# Changes to a nanobody directed at a HEAT repeat protein

The target was a HEAT repeat domain-containing protein from Pseudomonadota.

Target sequence: MNLYNQTLLNEFYSQNFSKEELIKRFDLECYSPAAFISKEIGIASKKENADELEDAITLVFIFNEKDVPVEQLNFLLLEHWHYKHEDIASLLQDIRSESSVECLFKAIQEDYKYLSFDDSYALAIKCIWALGGINNENAKSKLSELCQSDIAIIKSNAENQLARLAHS

Starting nanobody, numbered sequentially rather than by an antibody scheme: QVQLVEYGGGSVQAGGYLRLSCVASGSTNLLLDMGWYRQAPGKERELVASIDFGGSTNYADSVKGRFTISRDNAKNTVYLQMNSLKPEDTAVYYCAAKGFKGPRYDYWGQGTQVTVSS

In silico complex, binder last:
């Protein structure tokens, strides 16, 4: 991302620089917001640069962009070099792509070091909610497997999703 | 650099309602996701509801349809409207926020007690 845009984002993080002012001034380099963000995710991913990925994900939420390529998000959900897993899980829940079922299920079972002290299981729960939203046979099969979890909060959330889906 | 303060806890009869608020101060442009967690005696802390910077919401299934999370970015405040309260909703409710940057941006309030008597 060019120096002008980096400066704008740093000012946004540090000051009462509004979301609307950031959108107005941000240089998309003649890309659509989705195309710009996908390009920046790709650059950050090749470098395995967590800070650059965080900036790219910030733009997803600033521009309220829903068209980020799902394959990029699926890949990143299982990558351990960054800290945006919960944000990615929430985006995948909104997208509801059947292609995300396997990575969502694997993410529930992964051990992300920076989350090792998080006894809320927020990432796992968000992944369970995303599986419920996809609501295909593969997602329901994965939810059924999670109903056998030794972790009570994972088990109960998977059971709740299957019960909700049975009544809709 | 961010402080979260909860308001609005208390005691109410089953079927009643409460409205919680959480006021954020400090470097509030750092805040991407805000939400409410609760912890009942003898249980693990659980995510109740979250709302991201763009206003997209998530709810635990146990509260869906009864609780509503909302966010006023101009006031740096997140709200939890709790309707049709049940004794099972009795817990300490914590406001939490996650930042745009780094793993160290998990911020927590001190909690507010909600008690629902039958």
């Amino acid at each position: 991302m060019n120096l002008y845009n980096q400066t704008l984002l740093n000012e946004f993080y540090s000051q009462n620089f509004s979301k609307e002012e950031l959108i107005k001034r941000f240089d998309l380099e003649c890309y659509s917001p989705a195309a710009f963000i996908s390009k920046e995710i790709g650059i950050a991913s090749k470098k395995e640069n967590a800070d650059e990925l965080e900036d790219a994900i910030t733009l997803v939420f600033i521009f309220n962009e829903k068209d980020v390529p799902v394959e990029q998000l699926n890949f990143l959900l299982l990558e351990h070099w960054h800290y945006k897993h919960e944000d990615i899980a929430s985006l995948l829940q909104d997208i509801r792509s059947e292609s995300s079922v396997e990575c969502l299920f694997k993410a529930i079972q992964e051990d992300y070091k920076y989350l090792s002290f998080d006894d809320s299981y927020a990432l796992a729960i968000k992944c369970i909610w995303a599986l419920g939203g996809i609501n295909n046979e593969n997602a329901k099969s994965k939810l059924s497997e999670l109903c056998q979890s030794d972790i009570a909060i994972i088990k109960s959330n998977a059971e709740n999703q299957l019960a909700r889906l049975a009544h809709s | 650099q961010v402080q979260l303060v909860e308001y609005g806890g208390g005691s109410v009869q089953a079927g009643g309602y409460l409205r919680l608020s959480c006021v954020a101060s400090g470097s509030t442009n750092l805040l991407l996701d805000m939400g409410w967690y609760r912890q009942a005696p003898g249980k693990e802390r659980e995510l109740v509801a979250s709302i991201d910077f763009g206003g997209s919401t998530n709810y635990a299934d146990s509260v869906k349809g009864r609780f509503t999370i909302s966010r006023d970015n101009a006031k740096n405040t997140v709200y939890l409207q709790m309707n049709s309260l049940k004794p099972e909703d009795t817990a300490v409710y914590y406001c939490a926020a996650k930042g745009f940057k780094g793993p160290r941006y998990d911020y927590w309030g001190q909690g507010t007690q909600v008690t629902v008597s039958s």

All structures and outcomes described here were computed predictions, and none was measured experimentally.

## L32->H/P103->I

In the starting nanobody, the first template, L32 in CDR1 lay against target F61 and D87, and P103 in CDR3 against target Y83. Replacing both was disfavored by the calculation. The design could not be placed reliably on the target, so its contacts offered no explanation.

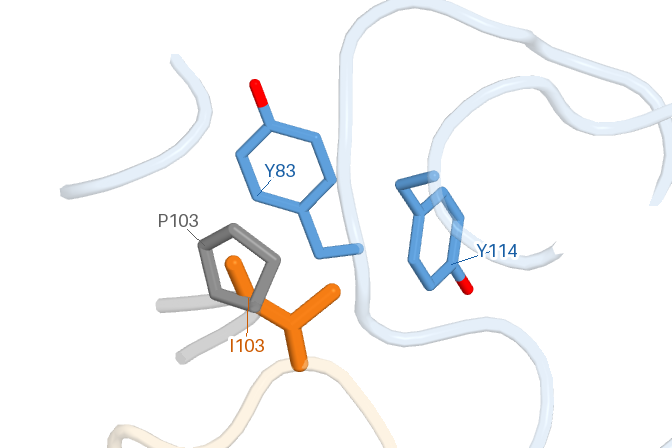
P103->I near target Y83 and Y114, with the old side chain gray, the new one orange and target residues blue. In every panel, a dashed line is a polar contact in that particular model; the discussion ignores those that don't recur across predictions.

## D52->N

D52 in CDR2 rested against target F61. Its conversion to asparagine was expected to enhance affinity, and this design became the template. N52 kept the contact, while binder N29 gained a hydrogen bond to target Q15. A neutral amide was probably easier to bury beside an aromatic ring than a carboxylate.

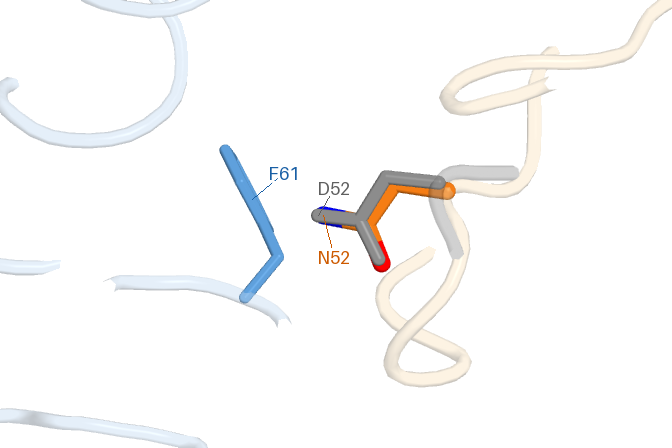
D52->N beside target F61.

## S56->K/G102->H

S56 in CDR2 grazed target D94, and the backbone of G102 in CDR3 hydrogen-bonded to target E54. Predicted binding was far weaker, and no reliable arrangement of the complex emerged. Histidine may have crowded the CDR3 loop, although its effect could not be separated from that of the lysine.

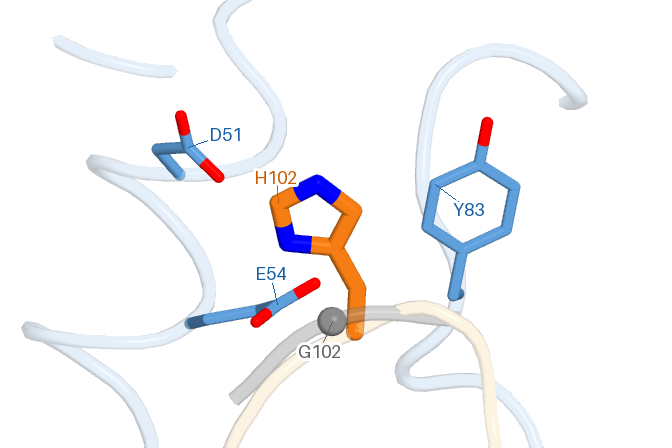
G102->H with target D51, E54 and Y83.

## L30->Y/K98->R

L30 in CDR1 leaned on target Y13, while K98 in CDR3 only just reached target E86. The predicted effect was positive, and both changes entered the template. Y30 met Y13 only lightly, and binder N29 lost its bond to target Q15. R98, though close to target K84 and K126, formed salt bridges with target E86 and D87. Its broad guanidinium group plausibly suited this acidic patch, but either change could have contributed.

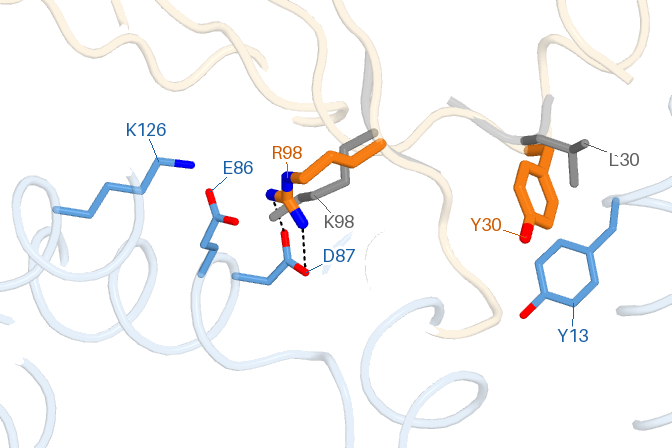
L30->Y/K98->R with target Y13, E86, D87 and K126.

## N29->G

By this stage, N29 in CDR1 made only marginal contact with target Q15. Glycine was strongly favored by the calculation and was carried forward. G29 skimmed target Y13, S14 and Q15. Elsewhere, binder D61 gained a salt bridge to target R164, while binder F53 and R104 lost contact with target I62 and E86, respectively. The local contacts did not explain so large a gain, but glycine's backbone freedom may have let the loop settle more comfortably.

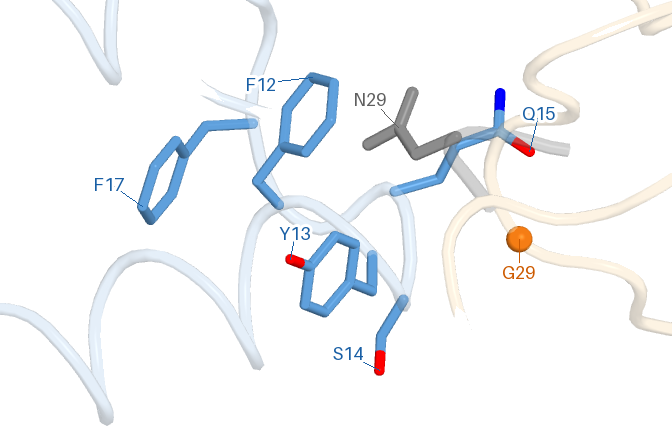
N29->G beside target F12, Y13, S14, Q15 and F17.

## R98->K

R98 now formed a salt bridge with target D87, near target K84 and K126. Restoring lysine was expected to reduce affinity greatly. K98 still paired with D87 and remained near K126, so positive charge alone appeared insufficient. Arginine's reach and hydrogen-bonding geometry probably mattered.

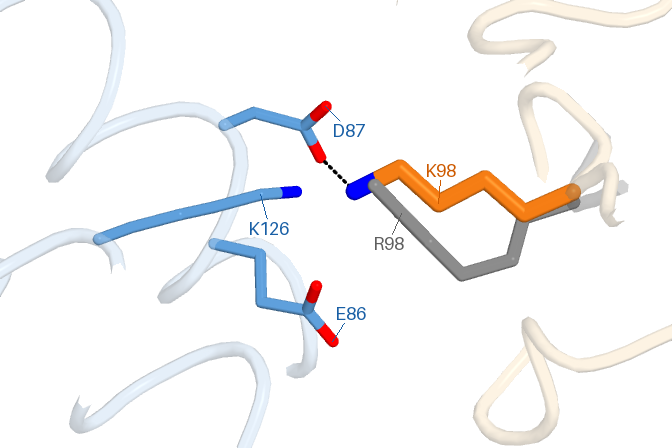
R98->K with target E86, D87 and K126.

## N52->F/G54->F

In CDR2, N52 sat against target F61, which G54 only brushed. With phenylalanine at both positions, the predicted effect was strongly negative. Both rings contacted target F61 and L91, with F52 also reaching target S90 and F54 reaching target V60, N64 and K66. The nanobody shifted, however, and its Y30 lost a backbone hydrogen bond to target Y13. The added bulk seemed to create local packing at the expense of the overall fit.

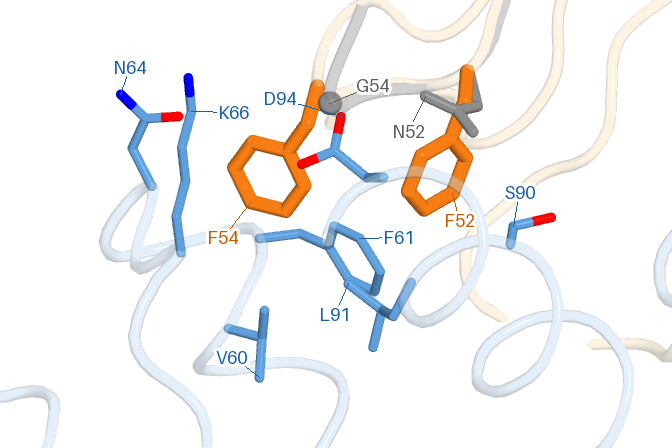
N52->F/G54->F among target V60, F61, N64, K66, S90 and L91, with the old binder superimposed on the new pose.

## S50->G

S50 in CDR2 lay just within reach of target K126. Predicted binding was weaker with glycine, which made no persistent contact with the target. So small a difference in contacts explained little, although glycine may have loosened the strand supporting CDR2.

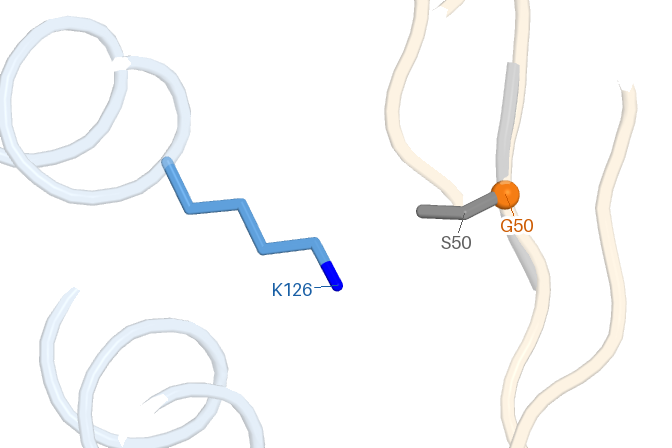
S50->G near target K126.

## S50->Q

The same serine, lightly touching target K126, was next replaced by glutamine. The calculation disfavored this design. Q50 hydrogen-bonded to K126, but binder L32 lost its packing against target D87 and binder S56 its bond to target D94. Accommodating the longer side chain may have cost more than the new bond returned.

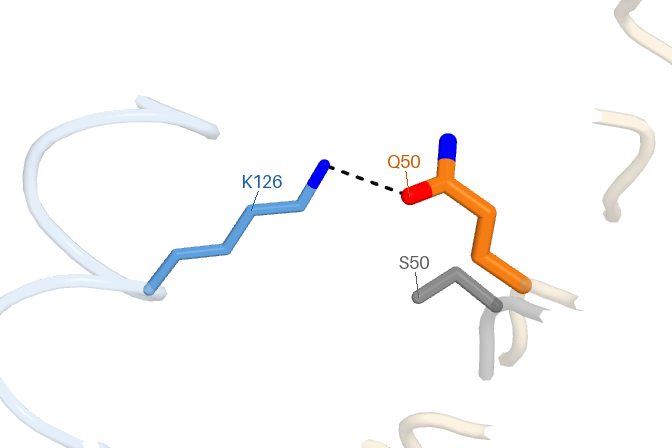
S50->Q near target K126.

## Y30->T

In the template, Y30 lay against target F12 and Q15 and shared a backbone hydrogen bond with target Y13. Threonine was expected to reduce affinity. T30 kept that bond, contacted target F12 and Y13, and hydrogen-bonded to the F12 backbone. However, binder framework residues A74 and N76 lost their hydrogen bonds to target Q15, which tyrosine may have held in position.

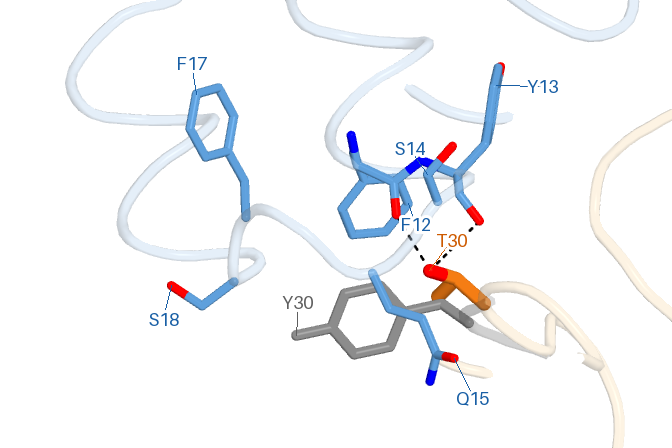
Y30->T with target F12, Y13, Q15 and their neighbors.

## L32->K

Binder L32 contacted both the ring of target F61 and the acidic target D87. Lysine made predicted binding much weaker. K32 formed a salt bridge with D87, but gave up F61 and approached the positively charged target K84. Lost hydrophobic packing and charge repulsion probably outweighed the new ion pair.

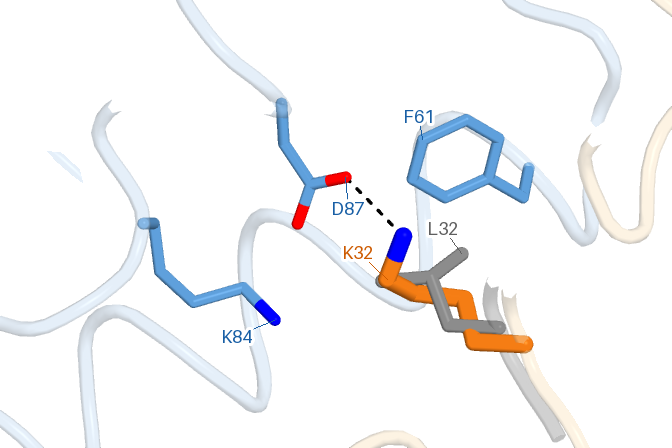
L32->K with target F61, K84 and D87.

## G29->Y/P103->Y

G29 lightly touched target Y13, S14 and Q15, and P103 rested on target Y83. The pair of tyrosines was strongly disfavored by the calculation. Y29 packed against target Y13 and S14, and Y103 against target Y83 and Y114, yet binder L32, D61 and A74 lost interactions with target D87, N160 and Q15, respectively. Either ring may have disturbed the seating of the nanobody.

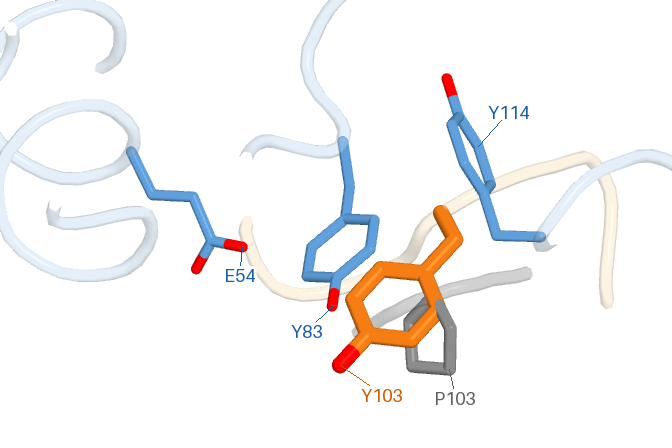
P103->Y with target E54, Y83 and Y114, the old binder being overlaid on the new pose.

## Y59->V

Y59 in CDR2 made only glancing contact with target W129. Predicted binding was essentially unchanged by valine, and the template was retained. V59 was equally peripheral, which probably explained the tolerance. New contacts elsewhere, including that of binder A60 with target W129, brought no evident benefit.

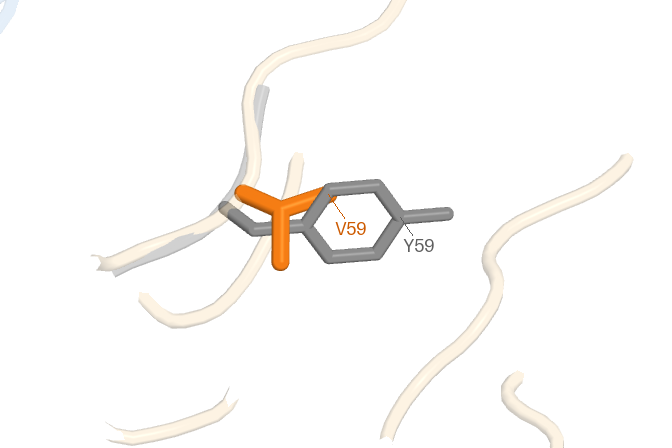
Y59->V, with no target residue near enough to be drawn.

## F100->W/G102->K

F100 in CDR3 nestled against target F12, Y13 and T58, with its backbone hydrogen-bonded to target K84, while the G102 backbone bonded to target E54. Together, the changes were expected to reduce affinity sharply. W100 contacted target Y13, E54 and T58 but no longer F12, and K102 merely grazed target E54 and Y83. Neither backbone bond survived, suggesting that the loop could not accommodate one or both larger residues.

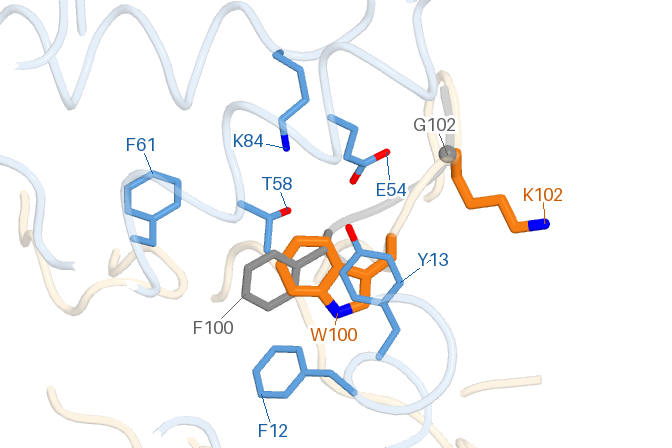
F100->W/G102->K with target F12, Y13, E54, T58, F61 and K84.

## S56->P

In the current template, S56 hydrogen-bonded to target D94. The predicted effect of proline was negative. P56 scarcely reached D94, and contacts elsewhere were both gained and lost. Proline has neither a hydroxyl nor a backbone amide hydrogen to donate, so the missing bond was a likely cause.

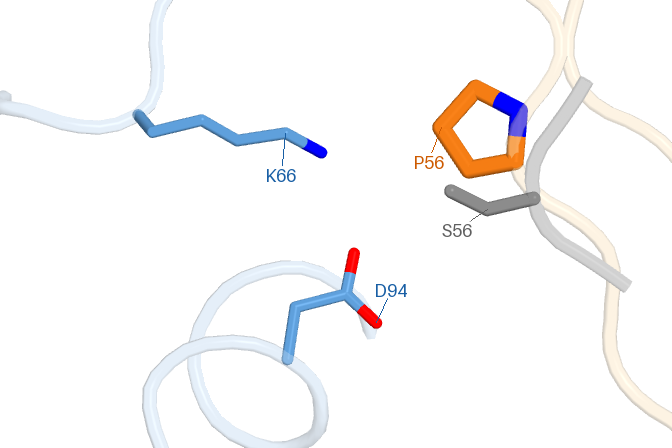
S56->P near target K66 and D94.

## F100->L/P103->V

Binder F100 occupied the surface formed by target F12, Y13 and T58, and P103 lay on target Y83. Predicted binding was far weaker after these changes. L100 kept F12 and Y13 but lost T58 and the backbone bond to target K84, while V103 had no lasting target contact. Reduced packing at either position could have been responsible.

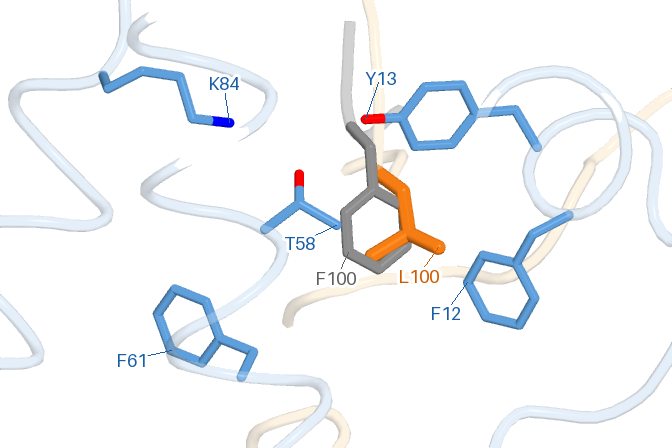
F100->L with target F12, Y13, T58, F61 and K84.

## Y30->I

Y30, which contacted target F12 and Q15 and bonded to the backbone of target Y13, was changed to isoleucine. The calculation strongly disfavored the design. I30 preserved those contacts, but binder A74 and N76 lost their bonds to Q15, as with threonine. The contacts did not reveal why the penalty was larger here.

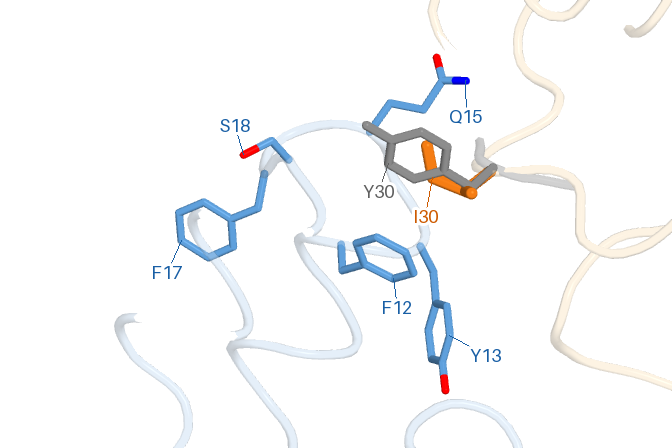
Y30->I with target F12, Y13, Q15, F17 and S18.

## Y30->F

Phenylalanine removed only the hydroxyl from Y30, the residue lying against target F12 and Q15. A large reduction in affinity was predicted. F30 packed against target F12 and Y13, losing Q15 and the backbone bond to Y13, and binder A74 again lost its bond to Q15. The hydroxyl may have helped orient the ring, although no partner for it was identified.

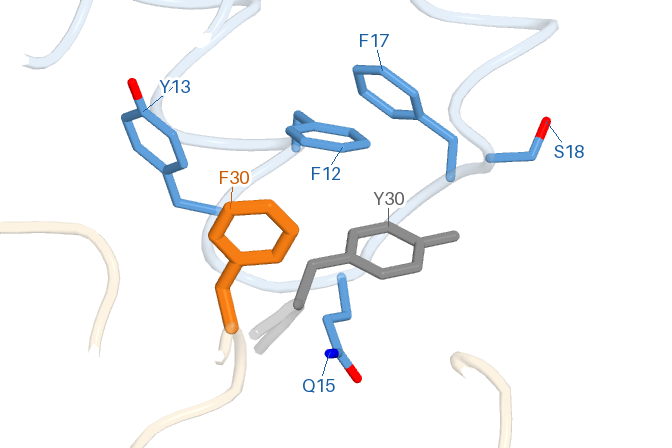
Y30->F with target F12, Y13, Q15, F17 and S18.

## The resulting design and the target's preferences

The best design combined N29->G/L30->Y/D52->N/K98->R. Its interface was modelled with confidence, and its predicted binding was far stronger than that of the starting nanobody.

Final sequence: QVQLVEYGGGSVQAGGYLRLSCVASGSTGYLLDMGWYRQAPGKERELVASINFGGSTNYADSVKGRFTISRDNAKNTVYLQMNSLKPEDTAVYYCAARGFKGPRYDYWGQGTQVTVSS

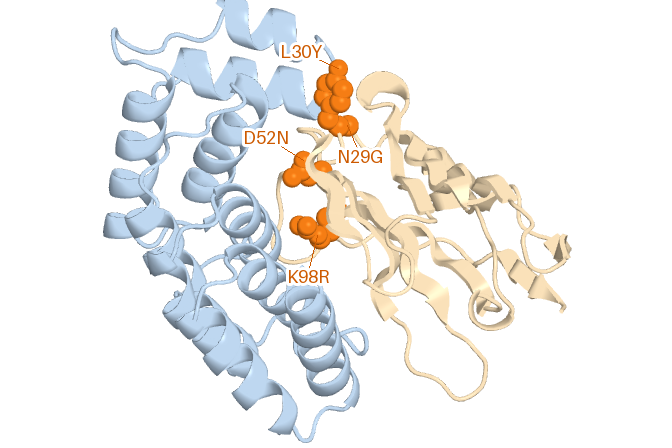
The final complex, with the target pale blue, the binder pale orange and the side chains that differ from the start shown as orange spheres.

Along target F12 to Q15, the predictions favored a flexible glycine at binder position 29 and tyrosine at 30, where threonine, isoleucine and even phenylalanine fell short. Around target F61, they favored the uncharged binder residues L32 and N52. Target D87 was better served by arginine than by lysine at 98, and small, polar serines were preferred at 50 and 56, whereas position 59 tolerated valine.

In CDR3, the calculations supported keeping the aromatic F100 and the compact G102 and P103, although these were only changed in pairs. Other modelled contacts were never varied: binder K101 paired with target D51, E54 and D55, binder D33 and D61 with target K126 and R164, respectively, and binder L47 and N58 lay against target W129.

The predictions argued against lysine at 32 and against the bulky pairs tried at 52/54, 29/103 and 100/102. Overall, they favored preserving the fit of the whole interface over adding a local contact that displaced others.